An arginine jutted from a strand on the target's surface, offering a charged tip to polar partners and a long stem to nonpolar ones. It belonged to a class II aldolase/adducin family protein from Planctomycetota, and the starting design against it was a minibinder of 91 residues.

Target sequence: MTDFNARRAVVEFARRTYEKGLVAATDGNLSHRIARDRVLVTPSGFCLGEIGPDDLCVVSLDGRNVAGAHEPTSETPMHLEVYRRRPDVQAVVHAHPPITNAFSFAGQELDPCVIPEVVVSLGRVPTAPYSTPSCEEGPAAIRDLIRGHDAIILARHGTLTVGKTMREAYYRTEKLEHAAEVLFAARQLGPIQPLSADELRRLADVCERHGWRKREFIYRACGRSS

Starting binder sequence: MKNKLVEYTILKDEFPEDEDDLDSKLTELETFILEDTEENIKKALKKAKKYTKGLKGERLSSKLVFGKKRGSAVLVNNKTVTIYLTYKVVE

The two are predicted to dock like this:
């Protein structure tokens, strides 16, 4: 995607991220690949709802600041690790969704294998171990997980989602937080029941028929063998 | 007063028409050092604008955006080309 189209996409979805309450104040950051070796990323210290196209930073995959008036987000190294490990990824969203984070701070996992649409769309959403912000621990914590996952929970921090478009990466964050809200509400009503073995089998059959996901992906999301 | 030295760089980034093609071409058109004065900012902008001749951008900026140790202006930004003027303080 060209720098022109990437700037429009980053600005649009940064605004949506802020407006949907997925970040507070100057939290969160987005990036878009614009060339094999260059990434467009949000600046440090900006509210995502107030970023204009000229505020974005161009950085190389080796971390060099190519263009832009502002310091890139301090979390740029984490974004670059994604692009190094995933040549298929064009967009990255890092956010602090409140309910998803509440589960993480409470030491709780999101109830797996409950919401069929989430099983299909997100699959397994692993939690990366706690990493100290703004250091090499961040990239290292996601390095192996990002190879096989499009959505990752960052322990006591936030979320990292990726996609072939900024819209796809953003929707994974939005859907993750929506799932967390649903599960939190469901816990107030009583015990949550995961998909039965038969329900999971039928879901995997539908996914296989339509070519949406491999059977193994669906079963892995539920911590089960096929 | 002692004026800081500032390194200006004029950059051209050219993108393939195929948006799935990542083989863009980044060219450093010109690099030069001037004292950090308002007059020299205007000179640098005027110099960079010469490279935009004949280009049509959806966004044209004649204003540097200032950060702490660097600045940038996006002079042309369209589907196939971006022209920047960047600056950084020489320390």
């Amino acid at each position: 995607m060209t720098d022109f189209n990437a700037r429009r996409a980053v600005v649009e979805f940064a605004r949506r991220t802020y407006e949907k309450g997925l970040v507070a104040a100057t939290d969160g950051n987005l990036s878009h690949r614009i060339a094999r070796d260059r990434v467009l990323v949000t600046p440090s210290g900006f509210c995502l709802g107030e970023i204009g196209p000229d505020d974005l930073c161009v950085v190389s995959l080796d971390g060099r600041n190519v263009a832009g008036a502002h310091e890139p987000t301090s979390e740029t190294p984490m974004h670059l690790e994604v692009y190094r490990r995933r040549p298929d990824v064009q967009a990255v969203v890092h956010a602090h969704p409140p309910i998803t984070n509440a589960f993480s701070f409470a030491g709780q996992e999101l109830d797996p294998c409950v919401i069929p649409e989430v099983v299909v769309s997100l699959g397994r959403v692993p939690t990366a171990p706690y990493s100290t912000p703004s250091c090499e621990e961040g990239p290292a914590a996601i390095r192996d997980l990002i190879r096989g996952h499009d959505a990752i929970i960052l322990a006591r921090h936030g979320t990292l989602t990726v996609g072939k478009t900024m819209r796809e990466a953003y929707y994974r964050t939005e859907k993750l937080e929506h799932a967390a809200e649903v599960l939190f509400a469901a816990r107030q009503l009583g015990p949550i029941q995961p998909l039965s073995a038969d329900e999971l089998r039928r879901l995997a059959d539908v996914c296989e028929r339509h070519g949406w996901r491999k059977r193994e992906f669906i079963y892995r999301a539920c911590g089960r063998s096929s | 007063m002692k004026n800081k030295l500032v390194e200006y760089t004029i950059l051209k980034d050219e993108f393939p028409e195929d948006e799935d093609d990542l083989d863009s071409k980044l060219t450093e058109l010109e690099t030069f050092i001037l004292e950090d004065t308002e007059e020299n900012i205007k000179k640098a902008l005027k110099k960079a604008k010469k490279y935009t001749k004949g280009l049509k951008g959806e966004r044209l900026s004649s204003k540097l955006v200032f950060g702490k140790k660097r600045g940038s202006a996006v002079l042309v930004n369209n589907k196939t080309v971006t022209i920047y003027l960047t600056y950084k303080v020489v320390e």

All structures here were computed, and every change in binding is a prediction rather than a measurement.

That arginine, R38, formed a salt bridge with binder D13, made a hydrogen bond with binder S24 and lay against binder L26. Binder L22 and D23 met the neighboring target loop at R36, while the binder's third and fourth strands covered target residues 67 to 71 and reached toward the N terminus. Each variant was built on the best design so far, called the template, and compared with it.

The first variant carried Y87→R, and predicted binding was improved. Neither side chain held a lasting contact with the target from this position on the fourth strand. Binder R70 newly touched target N65, but the contacts gave no clear explanation for the gain. R87 entered the template.

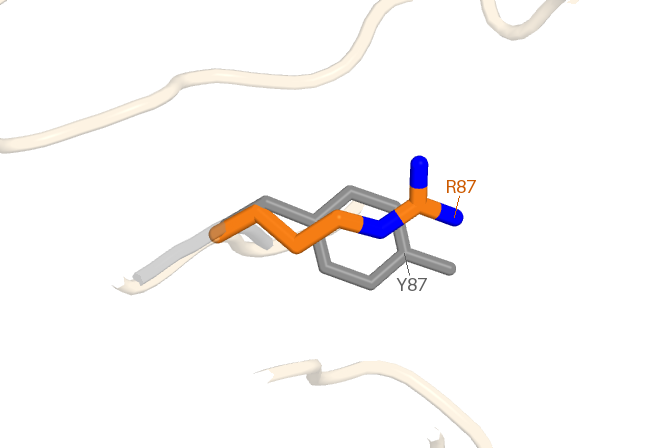
Y87→R in close-up, with the old side chain gray and the new one orange; target residues, blue in these views, are too distant to appear here. These views use one predicted model apiece and draw its polar contacts as dashes; the discussion ignores those that don't recur across predictions.

With L60→I and N78→Q, predicted affinity decreased. In its loop, I60 kept the leucine's contact with target P53 and added D54, while strand position 78 only grazed target F4 in either form. Binder K63 gained salt bridges to target D54 and D55, and binder V65 left target A69. These contacts did not account for the decline, and the pair was dropped.

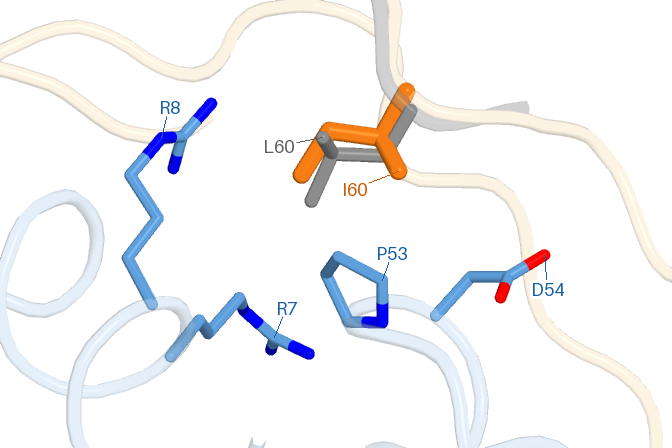
L60→I beside target R7, R8, P53 and D54.

A variant combining L11→F, L26→M and Y84→V was predicted to bind much more weakly. F11 brushed target V66 as the leucine had, and M26 stayed against target R38 while also reaching V66. The main difference was on the fourth strand, where Y84 had hydrogen-bonded to target D3 and rested against V58 and A67. The short valine reached none of them, making it the likeliest cause, though it was not tested alone.

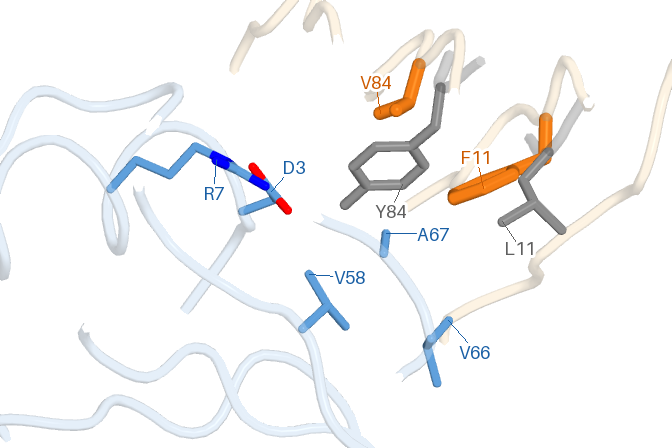
Y84→V and L11→F, with target D3, R7, V58, V66 and A67.

Predicted binding was reduced by L60→E, S61→V and T82→S together. Glutamate gave up the leucine's contact with target P53, and valine, having no hydroxyl, could not keep the serine's hydrogen bond to target D54. On the fourth strand, S82 hydrogen-bonded to target D3 where threonine had simply touched it, and binder R59 paired with target D54. The template was retained.

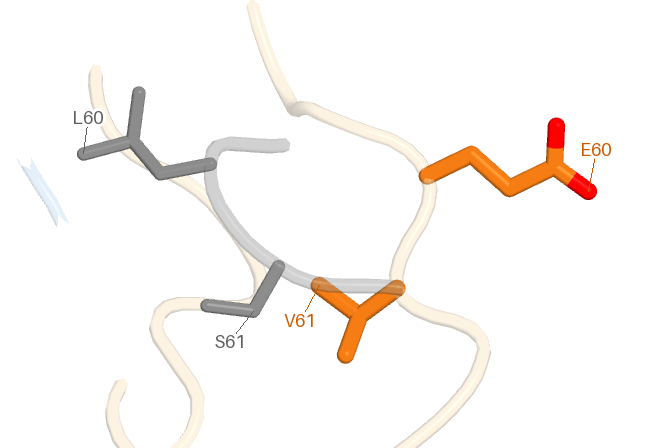
L60→E and S61→V, with the old binder overlaid on the new pose and no target residue near enough to draw.

Without the change at position 82, L60→E and S61→V again lowered predicted affinity. E60 was out of contact, and V61 only skimmed target D54. The two loop mutations were therefore enough to do harm, perhaps because an acid and a nonpolar side chain were poor neighbors for target D54 and D55.

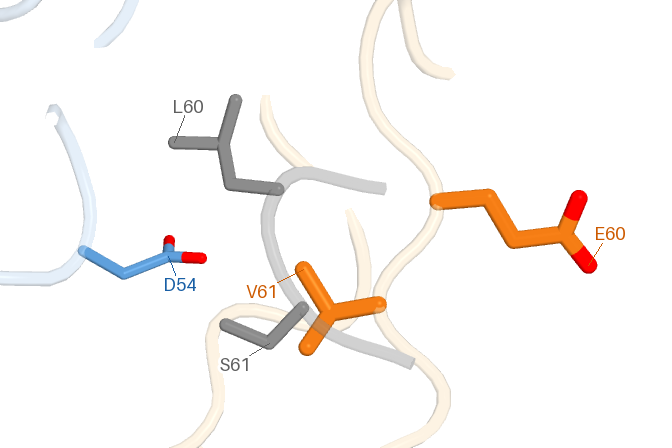
L60→E and S61→V near target D54, with the old binder overlaid on the new pose.

The combination F15→N, S61→Y and N78→M greatly reduced predicted binding. From its loop, the F15 ring had lain against target T2, D3 and I34, whereas the small, polar asparagine just reached I34. Y61 lost the hydrogen bond to target D54, M78 grazed target T2 instead of F4, and binder L60 moved from target P53 to F4. Disturbing both loops plausibly contributed, but their shares could not be separated.

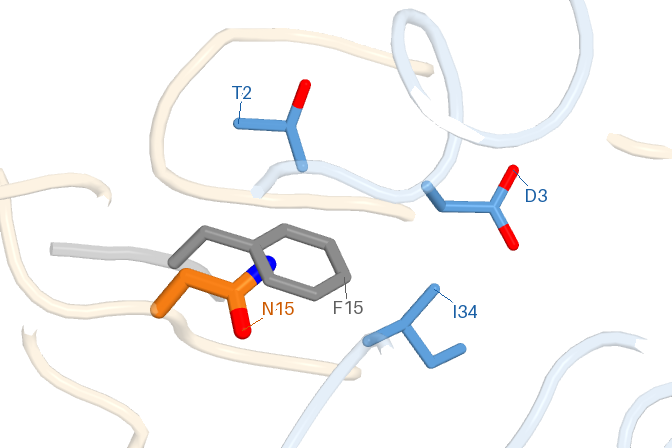
F15→N with target T2, D3 and I34.

When R70→P was made alone, the binder was predicted to bind more weakly. The arginine had stretched from the third strand across target N65 and A69 and formed a salt bridge with E71. Proline merely touched E71, and binder Y84 lost its hydrogen bond to target D3, although binder T82 gained one. Proline lacks both reach and a backbone NH, so it may have unsettled the strand as well as uncovering the target loop.

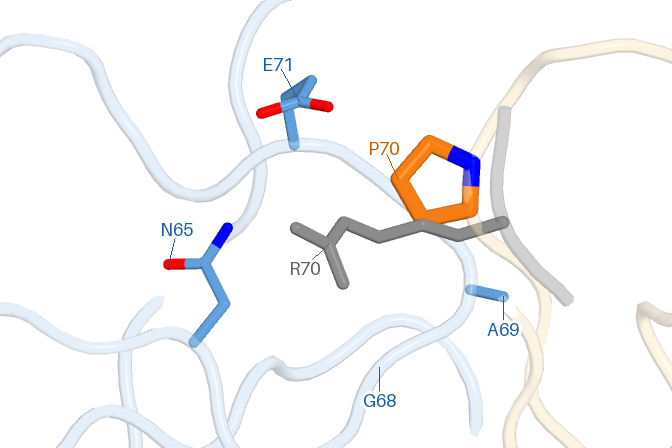
R70→P with target N65, G68, A69 and E71.

Predicted affinity fell sharply with E19→I and Y84→F. In its loop, I19 preserved a backbone hydrogen bond to target M1 but lost the glutamate's bond to N5. F84 remained on target A67, without the tyrosine's contact with V58 or its hydrogen bond to D3, and binder N77 also let go of D3. Each mutation removed a polar group that engaged the target's N-terminal stretch, and either could have been responsible.

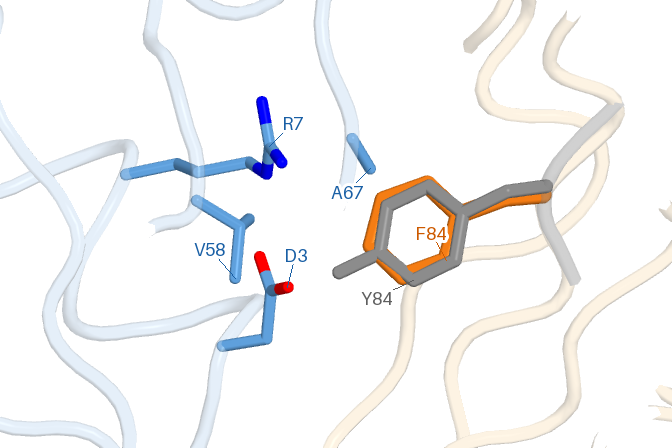
Y84→F with target D3, R7, V58 and A67.

For K25→H, G67→S and N77→Q, predicted binding was reduced. Position 25 stayed at the fringe of target R38. Binder G67 had joined target A69 backbone to backbone, and the serine made a different hydrogen bond to that backbone. On the third strand, Q77 kept contact with target D3 and F4 but lost the bond to R8. Glycine's freedom may have suited the close approach to A69, although no variant isolated it.

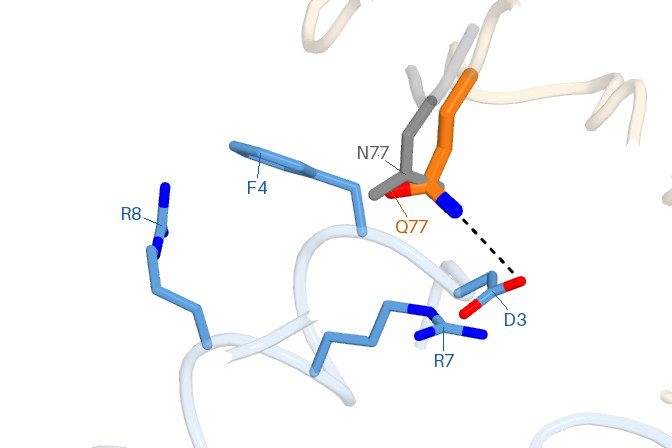
N77→Q with target D3, F4, R7 and R8.

The pair L60→V and S72→N left predicted binding essentially unchanged. On the third strand, N72 did what serine had done, hydrogen-bonding to the backbone of target G68 and covering G68 and A69. V60 fell out of reach of target P53, while binder R59 and K63 gained salt bridges to target D54 and D55, respectively. The P53 contact thus seemed dispensable, or replaceable. Neither mutation was kept.

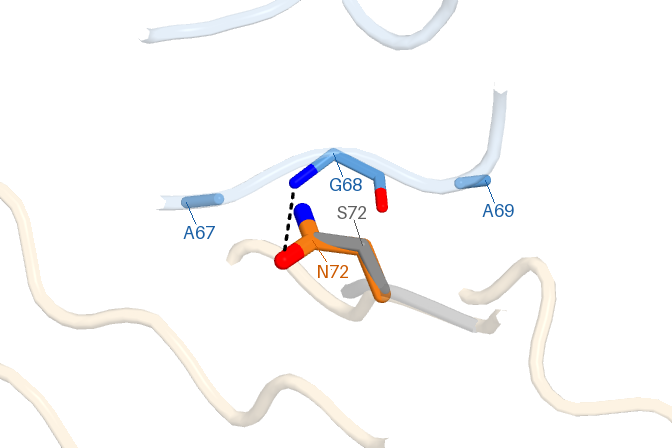
S72→N with target A67, G68 and A69.

The single loop mutation V65→N made no appreciable difference to predicted affinity. Valine had touched target A69, and the asparagine found no consistent partner. Binder L60 and K63 gained contacts with target D54, possibly offsetting a small loss. The template kept its valine.

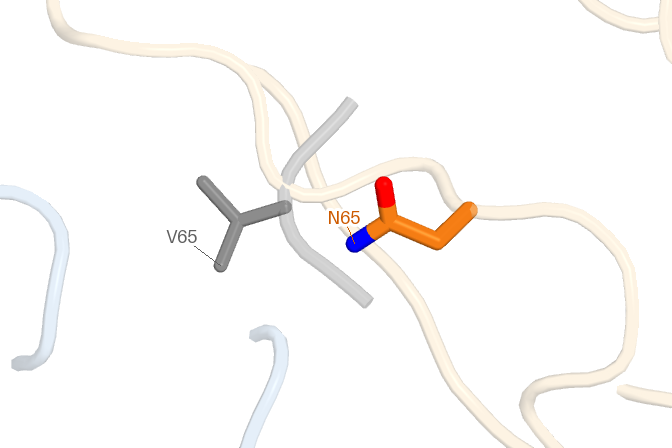
V65→N, with the old binder overlaid on the new pose and no target residue close enough to show.

After N77→T, predicted binding was also about the same. Threonine stayed against target F4 but lacked the asparagine's hydrogen bonds to D3 and R8, and binder F15 slipped off target I34. Those bonds apparently added little, as can happen where water competes for exposed polar groups. The mutation was not adopted.

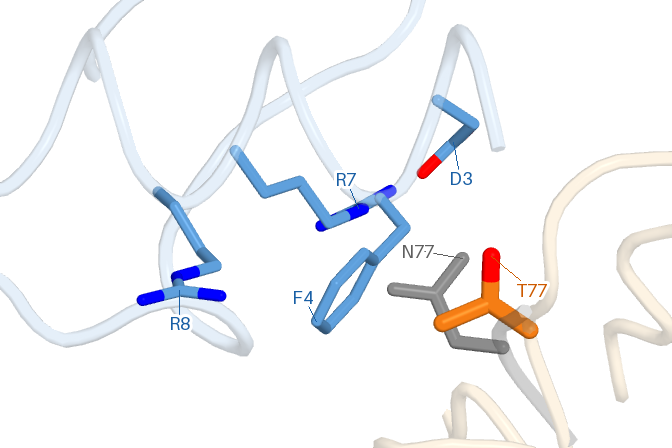
N77→T with target D3, F4, R7 and R8.

With S72→L and V89→I, predicted affinity increased. Leucine gave up the hydrogen bond to the backbone of target G68 but spread across A67, G68 and A69. Such small residues leave an open surface that a larger nonpolar side chain can cover. Position 89, on the fourth strand, was out of contact before and after, so L72 was the more likely contributor, though not separately tested. Both mutations were carried forward.

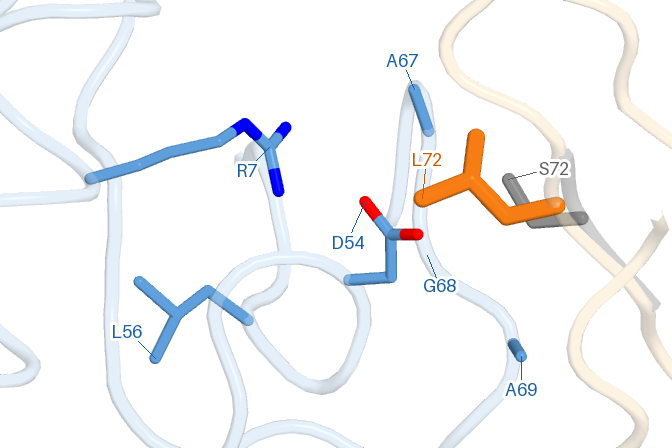
S72→L with target R7, D54, L56, A67, G68 and A69.

A variant with V65→N, T82→H and I83→L was predicted to bind more tightly. In this template V65 had rested on target D54 and A69. The asparagine kept those contacts and added hydrogen bonds to D54, including its backbone, and to D55. H82 lost the threonine's contact with target D3, and position 83 stayed clear of the target.

Binder E58 now formed a salt bridge with target R8, L60 met target R7, and S61 bonded to target D54, while binder F15 and E19 released the first residues of the target. An amide suits an acidic patch, but V65→N alone had been neutral earlier, so any benefit probably depended on the other new mutations or the updated template. All three were kept.

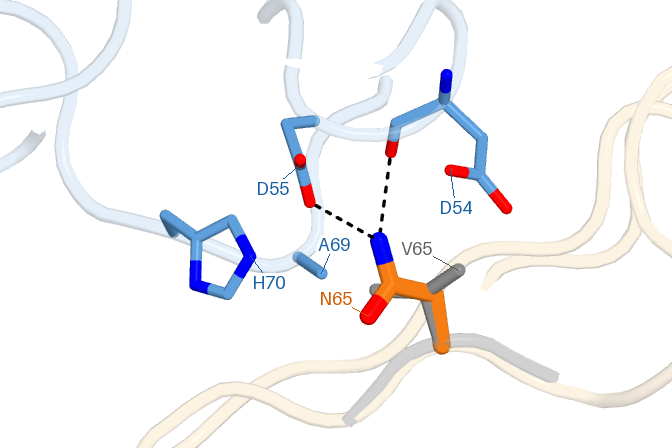
V65→N with target D54, D55, A69 and H70.

Predicted binding was severely reduced by S24→E and R70→S. The loop serine had hydrogen-bonded to target R38. Glutamate might have paired with that arginine, but instead it lay against target A35 and D37 and bonded to the backbone of R36 and D37, bringing its charge close to the acidic D37. The binder settled differently, losing the hold of L22 and D23 on target R33 and R36. S70 also lost contact with target N65, retaining A69.

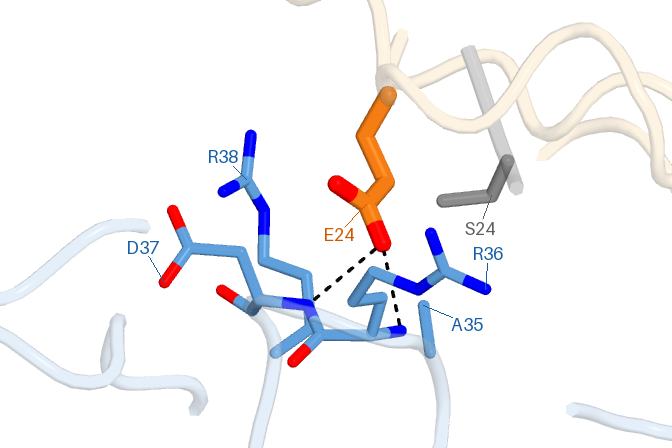
S24→E with target A35, R36, D37 and R38.

On its own, S24→N caused a large drop in predicted affinity. The complex could not be modelled reliably, so no new contacts could be assigned. Since a neutral replacement also fared badly, charge repulsion was unlikely to be the whole story at position 24. More probably, the site beside target R38 favored the short reach of a serine hydroxyl.

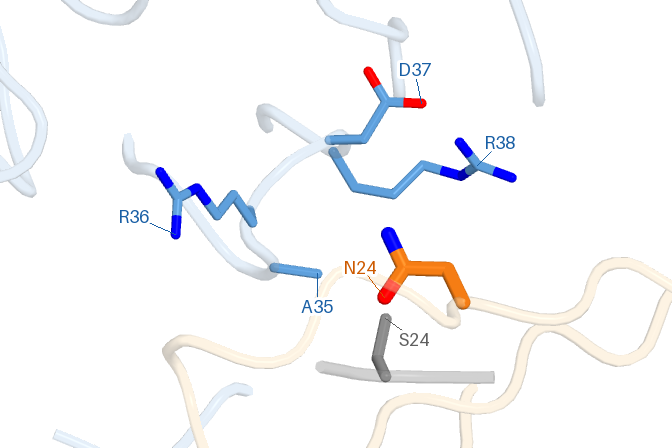
S24→N with target A35, R36, D37 and R38.

The binder bearing F15→Y and L45→K was predicted to bind far more weakly. F15 had by now only light contact with target I34 and A35, whereas tyrosine pressed against both and reached R38. Binder L22 lost target R33 and R36, and binder D23 came close to the like-charged target D37, to which S24 now bonded. The tyrosine may have displaced this loop. Alternatively, lysine in the first helix, though away from the target, may have disturbed the binder's fold.

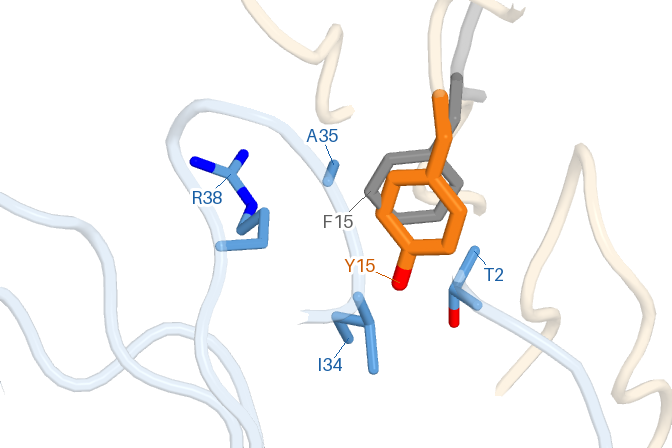
F15→Y with target T2, I34, A35 and R38, the old binder overlaid on the new pose.

With E19→D, L22→F and Y84→F, predicted binding was greatly reduced. L22 had nestled against target R33, A35 and R36, with a backbone hydrogen bond to R36. The bulkier phenylalanine lay against I34, A35 and Q90 instead, without that bond. D19 grazed target M1, and position 84 touched target A67 as before. Binder R70 gained a salt bridge to target E71, while binder N65 lost a hydrogen bond to target D54. The misfit at position 22 was the most visible suspect, although Y84→F had also appeared in an earlier large decline.

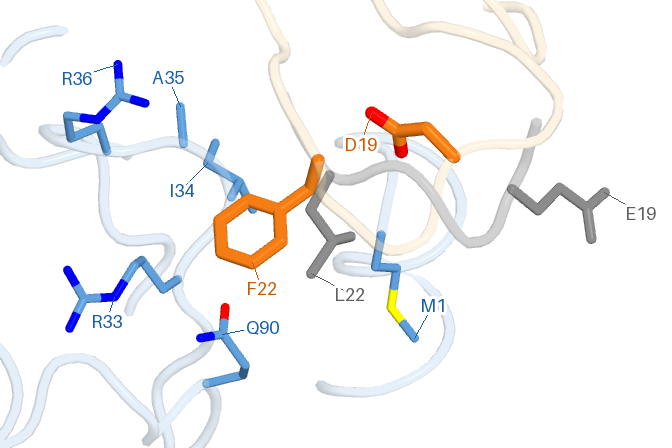
L22→F and E19→D with target M1, R33, I34, A35, R36 and Q90, the old binder overlaid on the new pose.

The best design overall was the template carrying V65→N, S72→L, T82→H, I83→L, Y87→R and V89→I. It was predicted to bind much more tightly than the starting design, and its interface was modelled with confidence.

Final binder sequence: MKNKLVEYTILKDEFPEDEDDLDSKLTELETFILEDTEENIKKALKKAKKYTKGLKGERLSSKLNFGKKRGLAVLVNNKTVHLYLTRKIVE

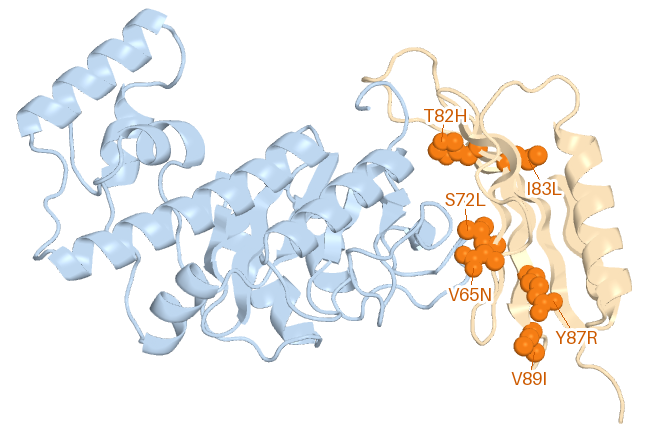
The final complex, with the target pale blue, the binder pale orange and the side chains that differ from the start as orange spheres.

Around target R36 and R38, the predictions favored a close fit: binder acids at 13 and 23 for salt bridges, leucine at 22 with its backbone bonded to R36, a small serine at 24, and a nonpolar side chain at 26 against R38. Over target A67 to A69, they favored broad cover from binder R70, L72 and Y84, supported by T86. Target D54 and D55 were best met by neutral hydrogen-bond donors, binder S61 and, in the final setting, N65, while binder E58 and L60 engaged target R8 and R7.

The predictions argued against enlarging binder position 24, placing acids close to target D37, and putting proline at binder position 70. With less certainty, because the mutations came in groups, they also disfavored an aromatic ring at binder position 22 and the replacement of F15, S61 or Y84. Variants that pulled binder L22 away from target R36 consistently showed large losses in predicted affinity, whatever contacts they gained in return.